Substitutions in a nanobody modelled against a nuclear transport factor 2 family protein

The starting design was a 118-residue nanobody with no reliably defined position on its target, a nuclear transport factor 2 family protein from Empedobacter falsenii. All structures and binding effects described here were computed, not measured.

Target: MQQAHSIGDKDLTVVDKYIAPEYIQHNPNVADGSEAFKKAAEGWFKGAPKTKIDVQHIAAEGDLVFLHIKNINPDGSLKSTTDIFRLKDGKIVEHWDVHQDVPKESANLHTMF

Starting nanobody: EVQLVESGGGLVQPGGSLRLSCTASGMDFISDIVGWYRQAPGNQRELAATIFLFDIEKYADSVKGRFTISRDKNTVYLQMNSLKPEDTAVYYCHLLRPLGRRTSRQYWGQGTQVTVSS

Folding the sequences together gives this model.
């Protein structure tokens, strides 16, 4: 399992390695706990291609870790995702996320990444 | 107190390979942010590679495709292939450890010299 370190690989046993059972979820589409996370992830991984997570920026403040991710929707279009994780004793105990689809046109000359 | 010990540096010809190791006393790296910074003479210390949550990897553009970061238990590795003279630097292991509300700590190793010279 050293090579299986992406959620996109459908190796859900890795969730127990990183996610605490008392995991608190703030995404309204996902229930609390590592078992709820596993259940929600089953649907998301069923048809998804295996991909590396493309982290653009990372920061930490206290026990929080912030990830800015260049993400891909099922239809192949781009999405900007920010994940926020709280850590305790080497495991994730809390999660927030924010998503914004990348529009076809922009008011400026820069990417969302 | 956490101590980071690097090893694996040395002298190598251009195109060669080296593998750096960094071991932390009594720690598990699974959720911590750990990586490698490098500093050439006269330059600022810069990120080379970092590995964090879910073993997600991030690399400086100058090393992408040539360097690979990995970790196992309390040891982080940097496999450096296709080395160039521009990679000559002291390489430092860096650990950012979130500890509690508004509390995090940074730890640095003493550094290991990598010299790429014909």
């Amino acid at each position: 399992m050293q090579q299986a370190h992406s959620i996109g690989d459908k190796d859900l046993t890795v969730v127990d390695k990183y996610i605490a059972p008392e995991y608190i979820q703030h995404n309204p589409n996902v229930a609390d706990g590592s078992e709820a996370f596993k259940k929600a992830a089953e649907g998301w991984f069923k048809g998804a291609p295996k991909t590396k997570i493309d982290v653009q920026h990372i920061a930490a403040e206290g026990d929080l870790v912030f990830l800015h991710i260049k993400n891909i929707n099922p239809d192949g279009s781009l999405k900007s995702t920010t994940d926020i994780f709280r850590l305790k004793d080497g495991k994730i105990v809390e999660h927030w996320d924010v998503h914004q689809d990348v529009p076809k046109e922009s008011a400026n000359l820069h990417t969302m990444f | 107190e956490v101590q980071l010990v690097e090893s694996g540096g040395g002298l190598v010809q251009p195109g060669g390979s080296l593998r750096l190791s960094c071991t932390a006393s009594g720690m598990d790296f699974i959720s911590d942010i750990v990586g490698w910074y490098r500093q050439a003479p006269g330059n600022q210390r810069e990120l080379a590679a970092t590995i964090f949550l879910f073993d997600i990897e991030k690399y400086a553009d100058s090393v992408k495709g040539r360097f690979t970061i990995s970790r196992d238990k309390n040891t982080v590795y940097l496999q450096m292939n296709s080395l160039k003279p521009e990679d000559t630097a002291v390489y430092y292991c860096h650990l950012l450890r979130p500890l509690g509300r508004r509390t995090s700590r940074q730890y640095w190793g003493q550094g290991t010299q990598v010299t790429v010279s014909s």

Numbering runs sequentially along each chain. Each candidate was built from and compared with the parent, the best design up to that point.

P98R was predicted to weaken binding, and the starting design remained the parent. Neither proline nor arginine at this CDR3 position gave a dependable placement, so contacts could not explain the decline.

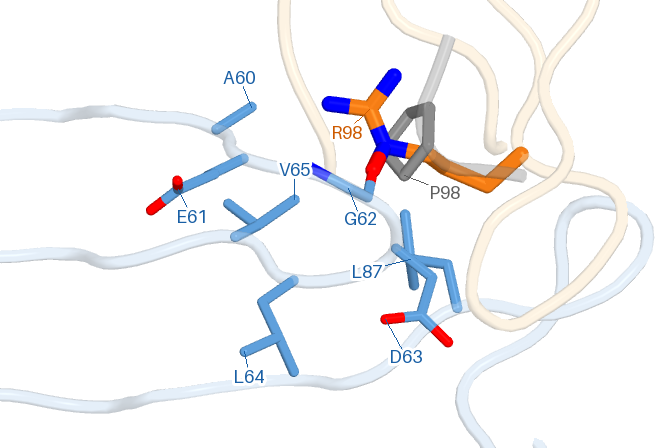
P98R near target Ala60, Asp63, Val65 and Leu87, with the old side chain gray, the new one orange and target residues blue. Each close-up shows one of several predicted models, with close polar atoms joined by dashes; the text follows the consensus of the predictions, so the two can differ.

I30D was, in a word, better by prediction, and became the parent. The nanobody now took a defined position, with Asp30 in CDR1 against target Gly90. A polar residue may suit this loop edge better than isoleucine, although the aspartate showed no charge pairing.

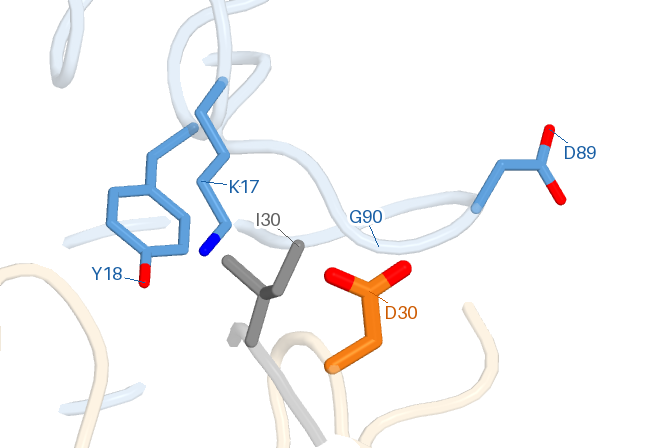
I30D with target Lys17, Tyr18, Asp89 and Gly90.

Introducing S31K+L96W decreased predicted affinity, and the pair was dropped. Ser31 in CDR1 had touched target Leu87 and Gly90, whereas lysine reached only Gly90. Trp96 in CDR3 met target Ala60, as leucine had. The nanobody shifted, perhaps to accommodate the added bulk: its Leu53 traded target Tyr18 for Val65, Phe85 and Leu87, and its Phe52 lost Val65.

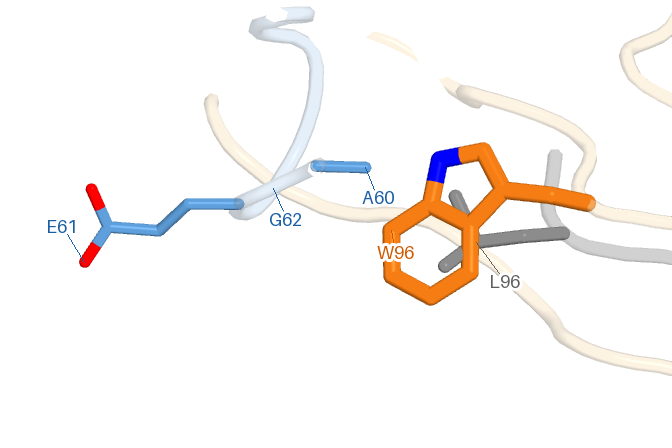
L96W with target Ala60, Glu61 and Gly62.

The R102G+S104N form was predicted to grip more tightly and became the parent. In CDR3, Arg102 had lain near the like charge of target Arg86; glycine removed that pairing and made a backbone hydrogen bond to target Asp63. Asn104 kept serine's contact with target Gly62 and added a hydrogen bond to its backbone. Either change could have helped.

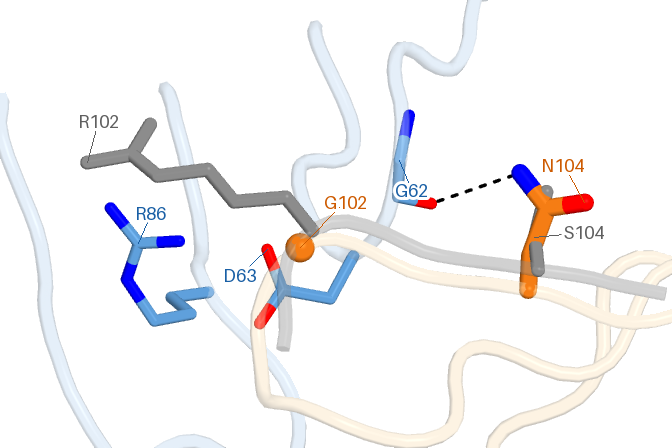
R102G+S104N with target Gly62, Asp63 and Arg86.

K58Y+P98F was expected to strengthen binding, and both substitutions were carried forward. Tyr58 in CDR2 extended lysine's contacts along the target strand, from Gln56, His57 and Ile58 to Val55. Phe98 kept proline's contacts with target Asp63 and Leu87 and added Ala60 and Val65. The rings plausibly covered more nonpolar surface, but their contributions were not separated.

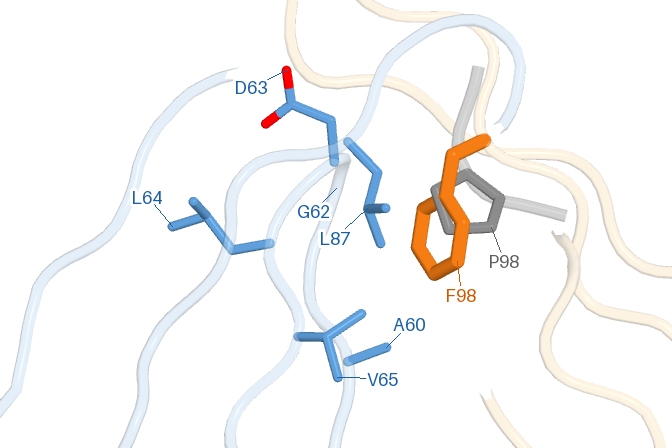
P98F with target Ala60, Asp63, Val65 and Leu87.

For I33F+F52V the prediction was worse, and the parent stood. Phe33 in CDR1 touched target Val65, as isoleucine had. In CDR2, Phe52 had covered the hydrophobic cluster of target Val65, Leu67, Phe85 and Leu87, while valine reached only Ile58. This loss probably mattered, as may the disappearance of the salt bridge from binder Glu57 to target Lys52.

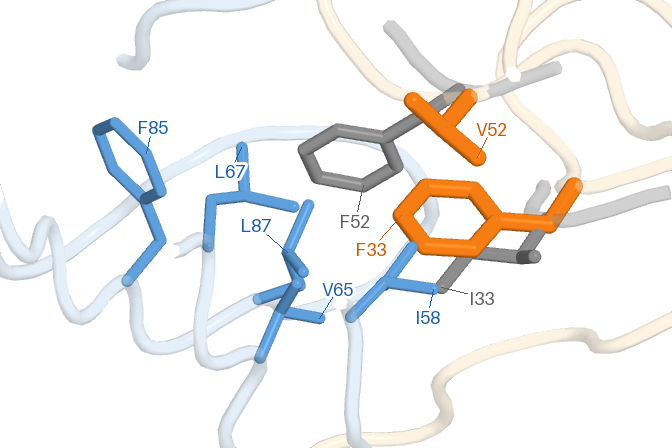
I33F+F52V with target Ile58, Val65, Leu67, Phe85 and Leu87.

Introducing T50K+F54Y lowered modelled affinity, and neither CDR2 substitution was kept. Thr50 had rested against target Ile58, which lysine only grazed. Phe54 had sat among target Ile7, Val14, Tyr18 and Ile19, but tyrosine held no lasting contact. That largely nonpolar site may have had no room or partner for a hydroxyl group.

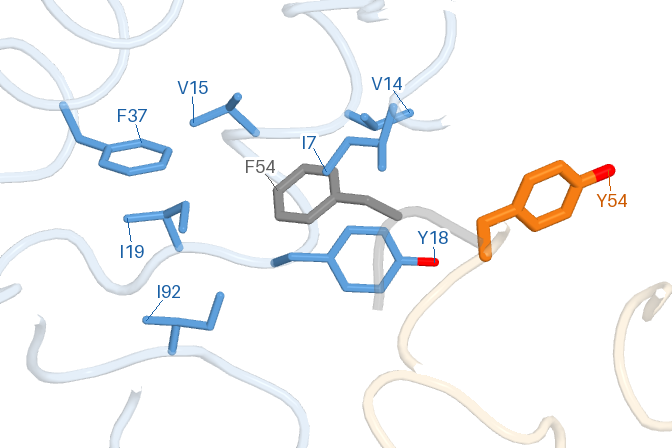
F54Y with target Ile7, Val14, Tyr18 and Ile19.

The E57P form was predicted to hold the target less tightly and was discarded. Glu57 in CDR2 had formed a salt bridge with target Lys52, whereas proline merely brushed Val55. Binder Thr50 and Leu53 also lost target Ile58 and Leu87, respectively, suggesting that proline disturbed the loop as well as removing the charge.

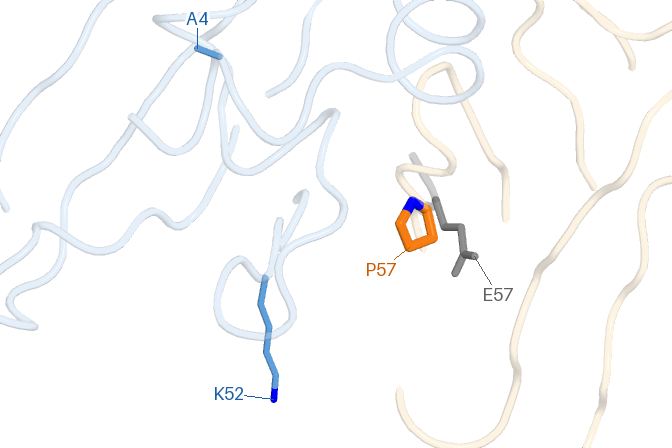
E57P with target Ala4 and Lys52.

T103R was expected to leave binding about the same, and the parent was retained. Both side chains at this CDR3 position only skimmed target Gly62 and Asp63, and arginine formed no salt bridge with the aspartate.

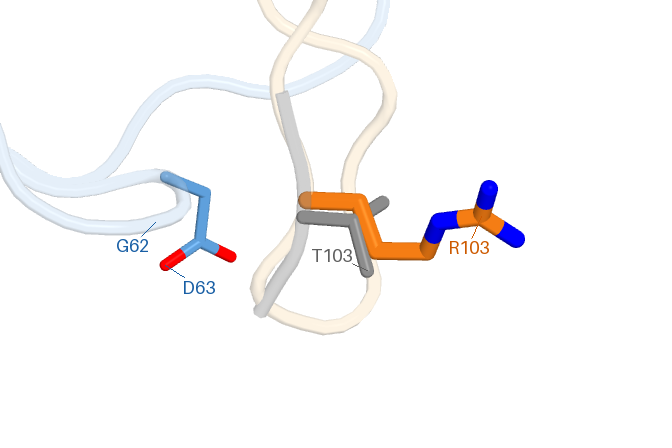
T103R with target Gly62 and Asp63.

S31G+L53V came out better in the prediction and became the parent. Ser31 had hydrogen-bonded to the backbone of target Gly90; glycine did so through its own backbone. Val53 in CDR2 kept target Tyr18 but gave up leucine's contacts with Leu87 and Ile92. Binder Arg71, in the framework, gained a hydrogen bond to Tyr18, and binder Arg101 a backbone bond to target Asp63. The smaller residues may have allowed closer seating, although binder Phe52 lost target Leu67 and binder Lys64 its salt bridge to target Asp54.

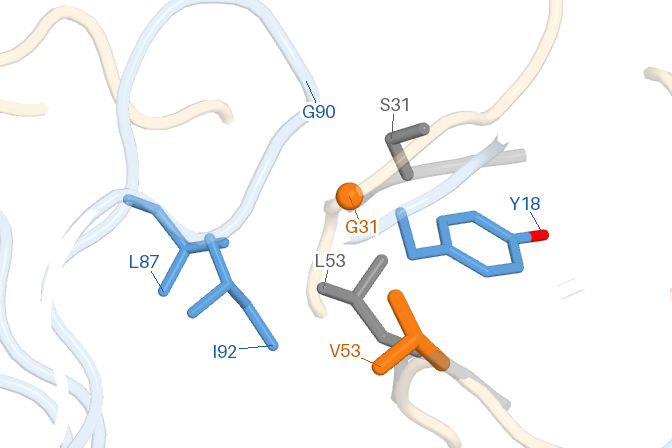
S31G+L53V with target Tyr18, Leu87, Gly90 and Ile92.

Introducing F52H+F98L sharply decreased predicted affinity, and the pair was dropped. His52 kept target Val65 and gained Ile58 but lost Leu87. Leu98 kept target Asp63 and Leu87 and gained a backbone bond with Asp89, but lost Ala60 and Val65. CDR1 also let go of target Gly90. New backbone bonding apparently could not replace the coverage of the phenylalanines.

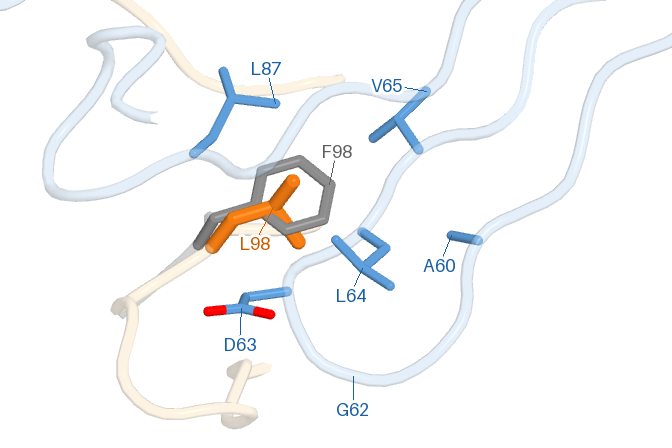
F98L with target Ala60, Asp63, Val65 and Leu87.

The T103R form of the current parent was modelled to grip about as tightly and was not adopted. Like threonine, arginine again made only glancing contact with target Gly62 and Asp63. Binder Phe54 additionally reached target Phe37, without evident benefit.

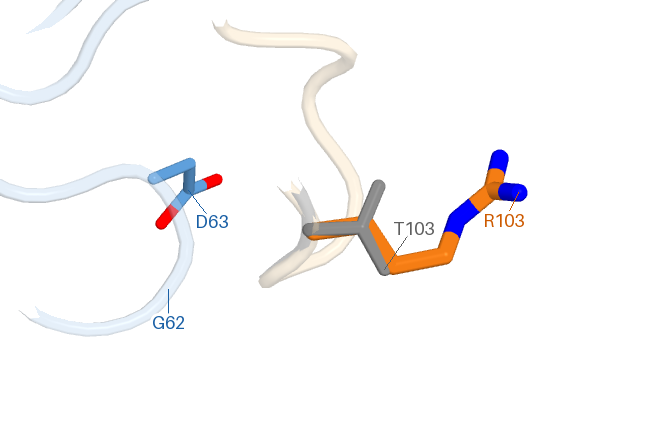
T103R with target Gly62 and Asp63.

G31D+G102L was predicted to weaken binding greatly and was discarded. The glycines had made backbone hydrogen bonds to target Gly90 and Asp63, respectively; without them the nanobody could no longer be placed reliably. The new side chains may have hindered these close approaches, but the responsible position was not isolated.

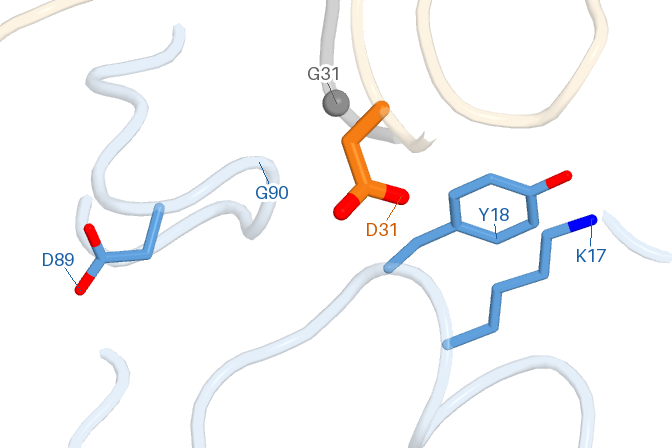
G31D with target Lys17, Tyr18, Asp89 and Gly90.

The computed verdict on I33L was better, and it became the parent. Ile33 had touched target Val65, whereas leucine met Ile58, and binder Phe52 regained target Phe85. Since the two residues are equal in size and similarly nonpolar, the gain probably reflected shape.

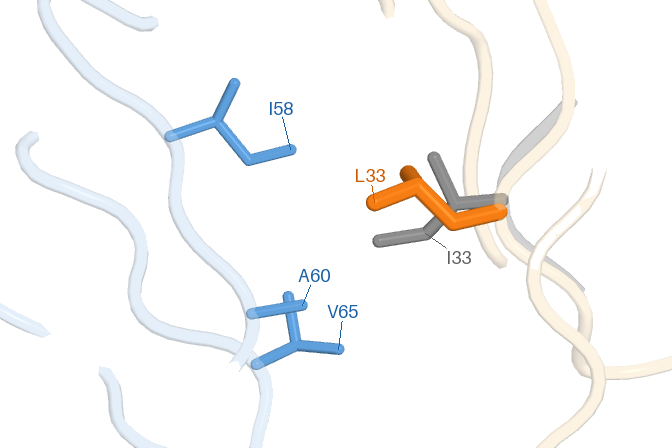
I33L with target Ile58, Ala60 and Val65.

Introducing F52T+L99G greatly reduced expected affinity, and the parent stood. Phe52 had covered target Val65, Phe85 and Leu87, but threonine scarcely reached Ile58. Leu99 in CDR3 had only brushed target Lys88, and glycine made no persistent contact. Binder Gly102 also lost its bond to target Asp63. Removing the ring was the likelier cause, although glycine may have loosened CDR3.

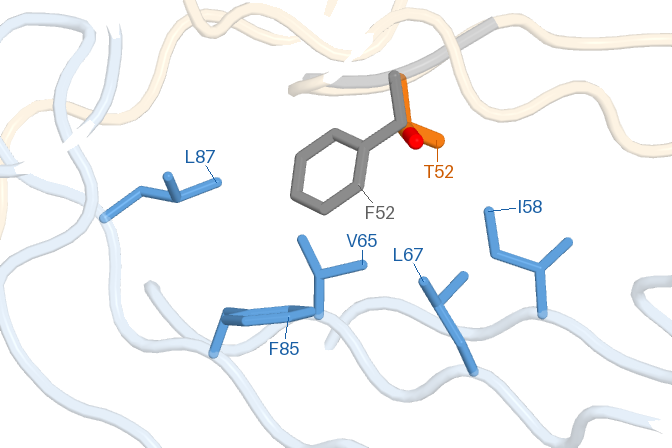
F52T with target Ile58, Val65, Phe85 and Leu87.

The Y59T+F98T form was predicted to grip less tightly and was not kept. Neither residue at position 59 in CDR2 engaged the target steadily. Thr98 kept target Asp63 and Leu87 and hydrogen-bonded to the Leu87 backbone, but lost Ala60, Val65 and the backbone bond that Phe98 now made with Asp89. Binder Leu33 lost target Ile58. Reduced nonpolar coverage was again a plausible explanation.

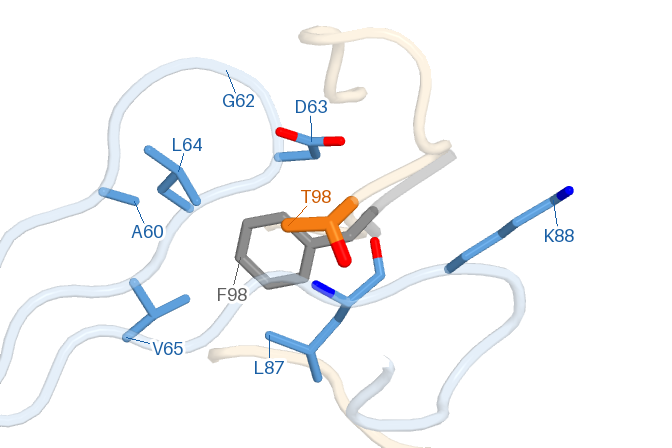
F98T with target Ala60, Asp63, Val65 and Leu87.

The best design overall carried I30D+S31G+I33L+L53V+K58Y+P98F+R102G+S104N. It had a well-defined modelled interface and was predicted to bind far better than the starting design.

Final nanobody: EVQLVESGGGLVQPGGSLRLSCTASGMDFDGDLVGWYRQAPGNQRELAATIFVFDIEYYADSVKGRFTISRDKNTVYLQMNSLKPEDTAVYYCHLLRFLGRGTNRQYWGQGTQVTVSS

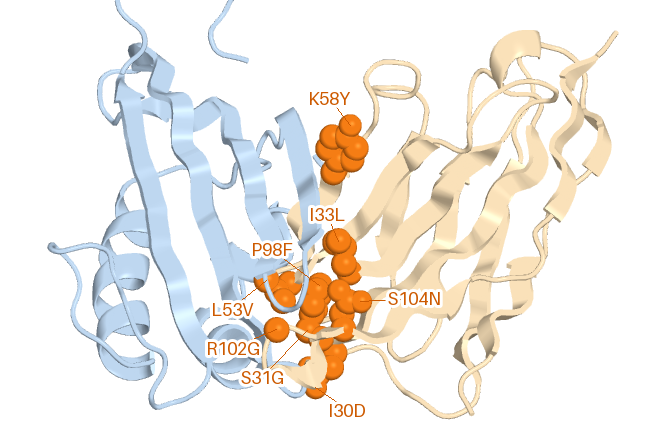
The final complex, with the target pale blue, the binder pale orange and side chains that differ from the start as orange spheres.

The predictions favored a hydrophobic centre built on phenylalanines: binder Phe52 over target Val65, Phe85 and Leu87; Phe98 over Ala60, Val65 and Leu87; and Phe54 among Ile7, Val14, Val15, Tyr18 and Ile19. Binder Leu33, Thr50 and Tyr58 flanked target Ile58, while binder Val53 met target Tyr18 and binder Ile56 met target Ile53 and Leu67.

Around this centre, they favored binder Glu57 opposite target Lys52, Asp30 and Gly31 against the target's Gly90 loop, and Gly102 and Asn104 hydrogen-bonding to target Asp63 and Gly62. Arginine at binder position 103 offered no advantage. They disfavored proline at 57, smaller or more polar replacements for the phenylalanines, and larger side chains at 31 and 102, although the latter two trends rested largely on paired substitutions.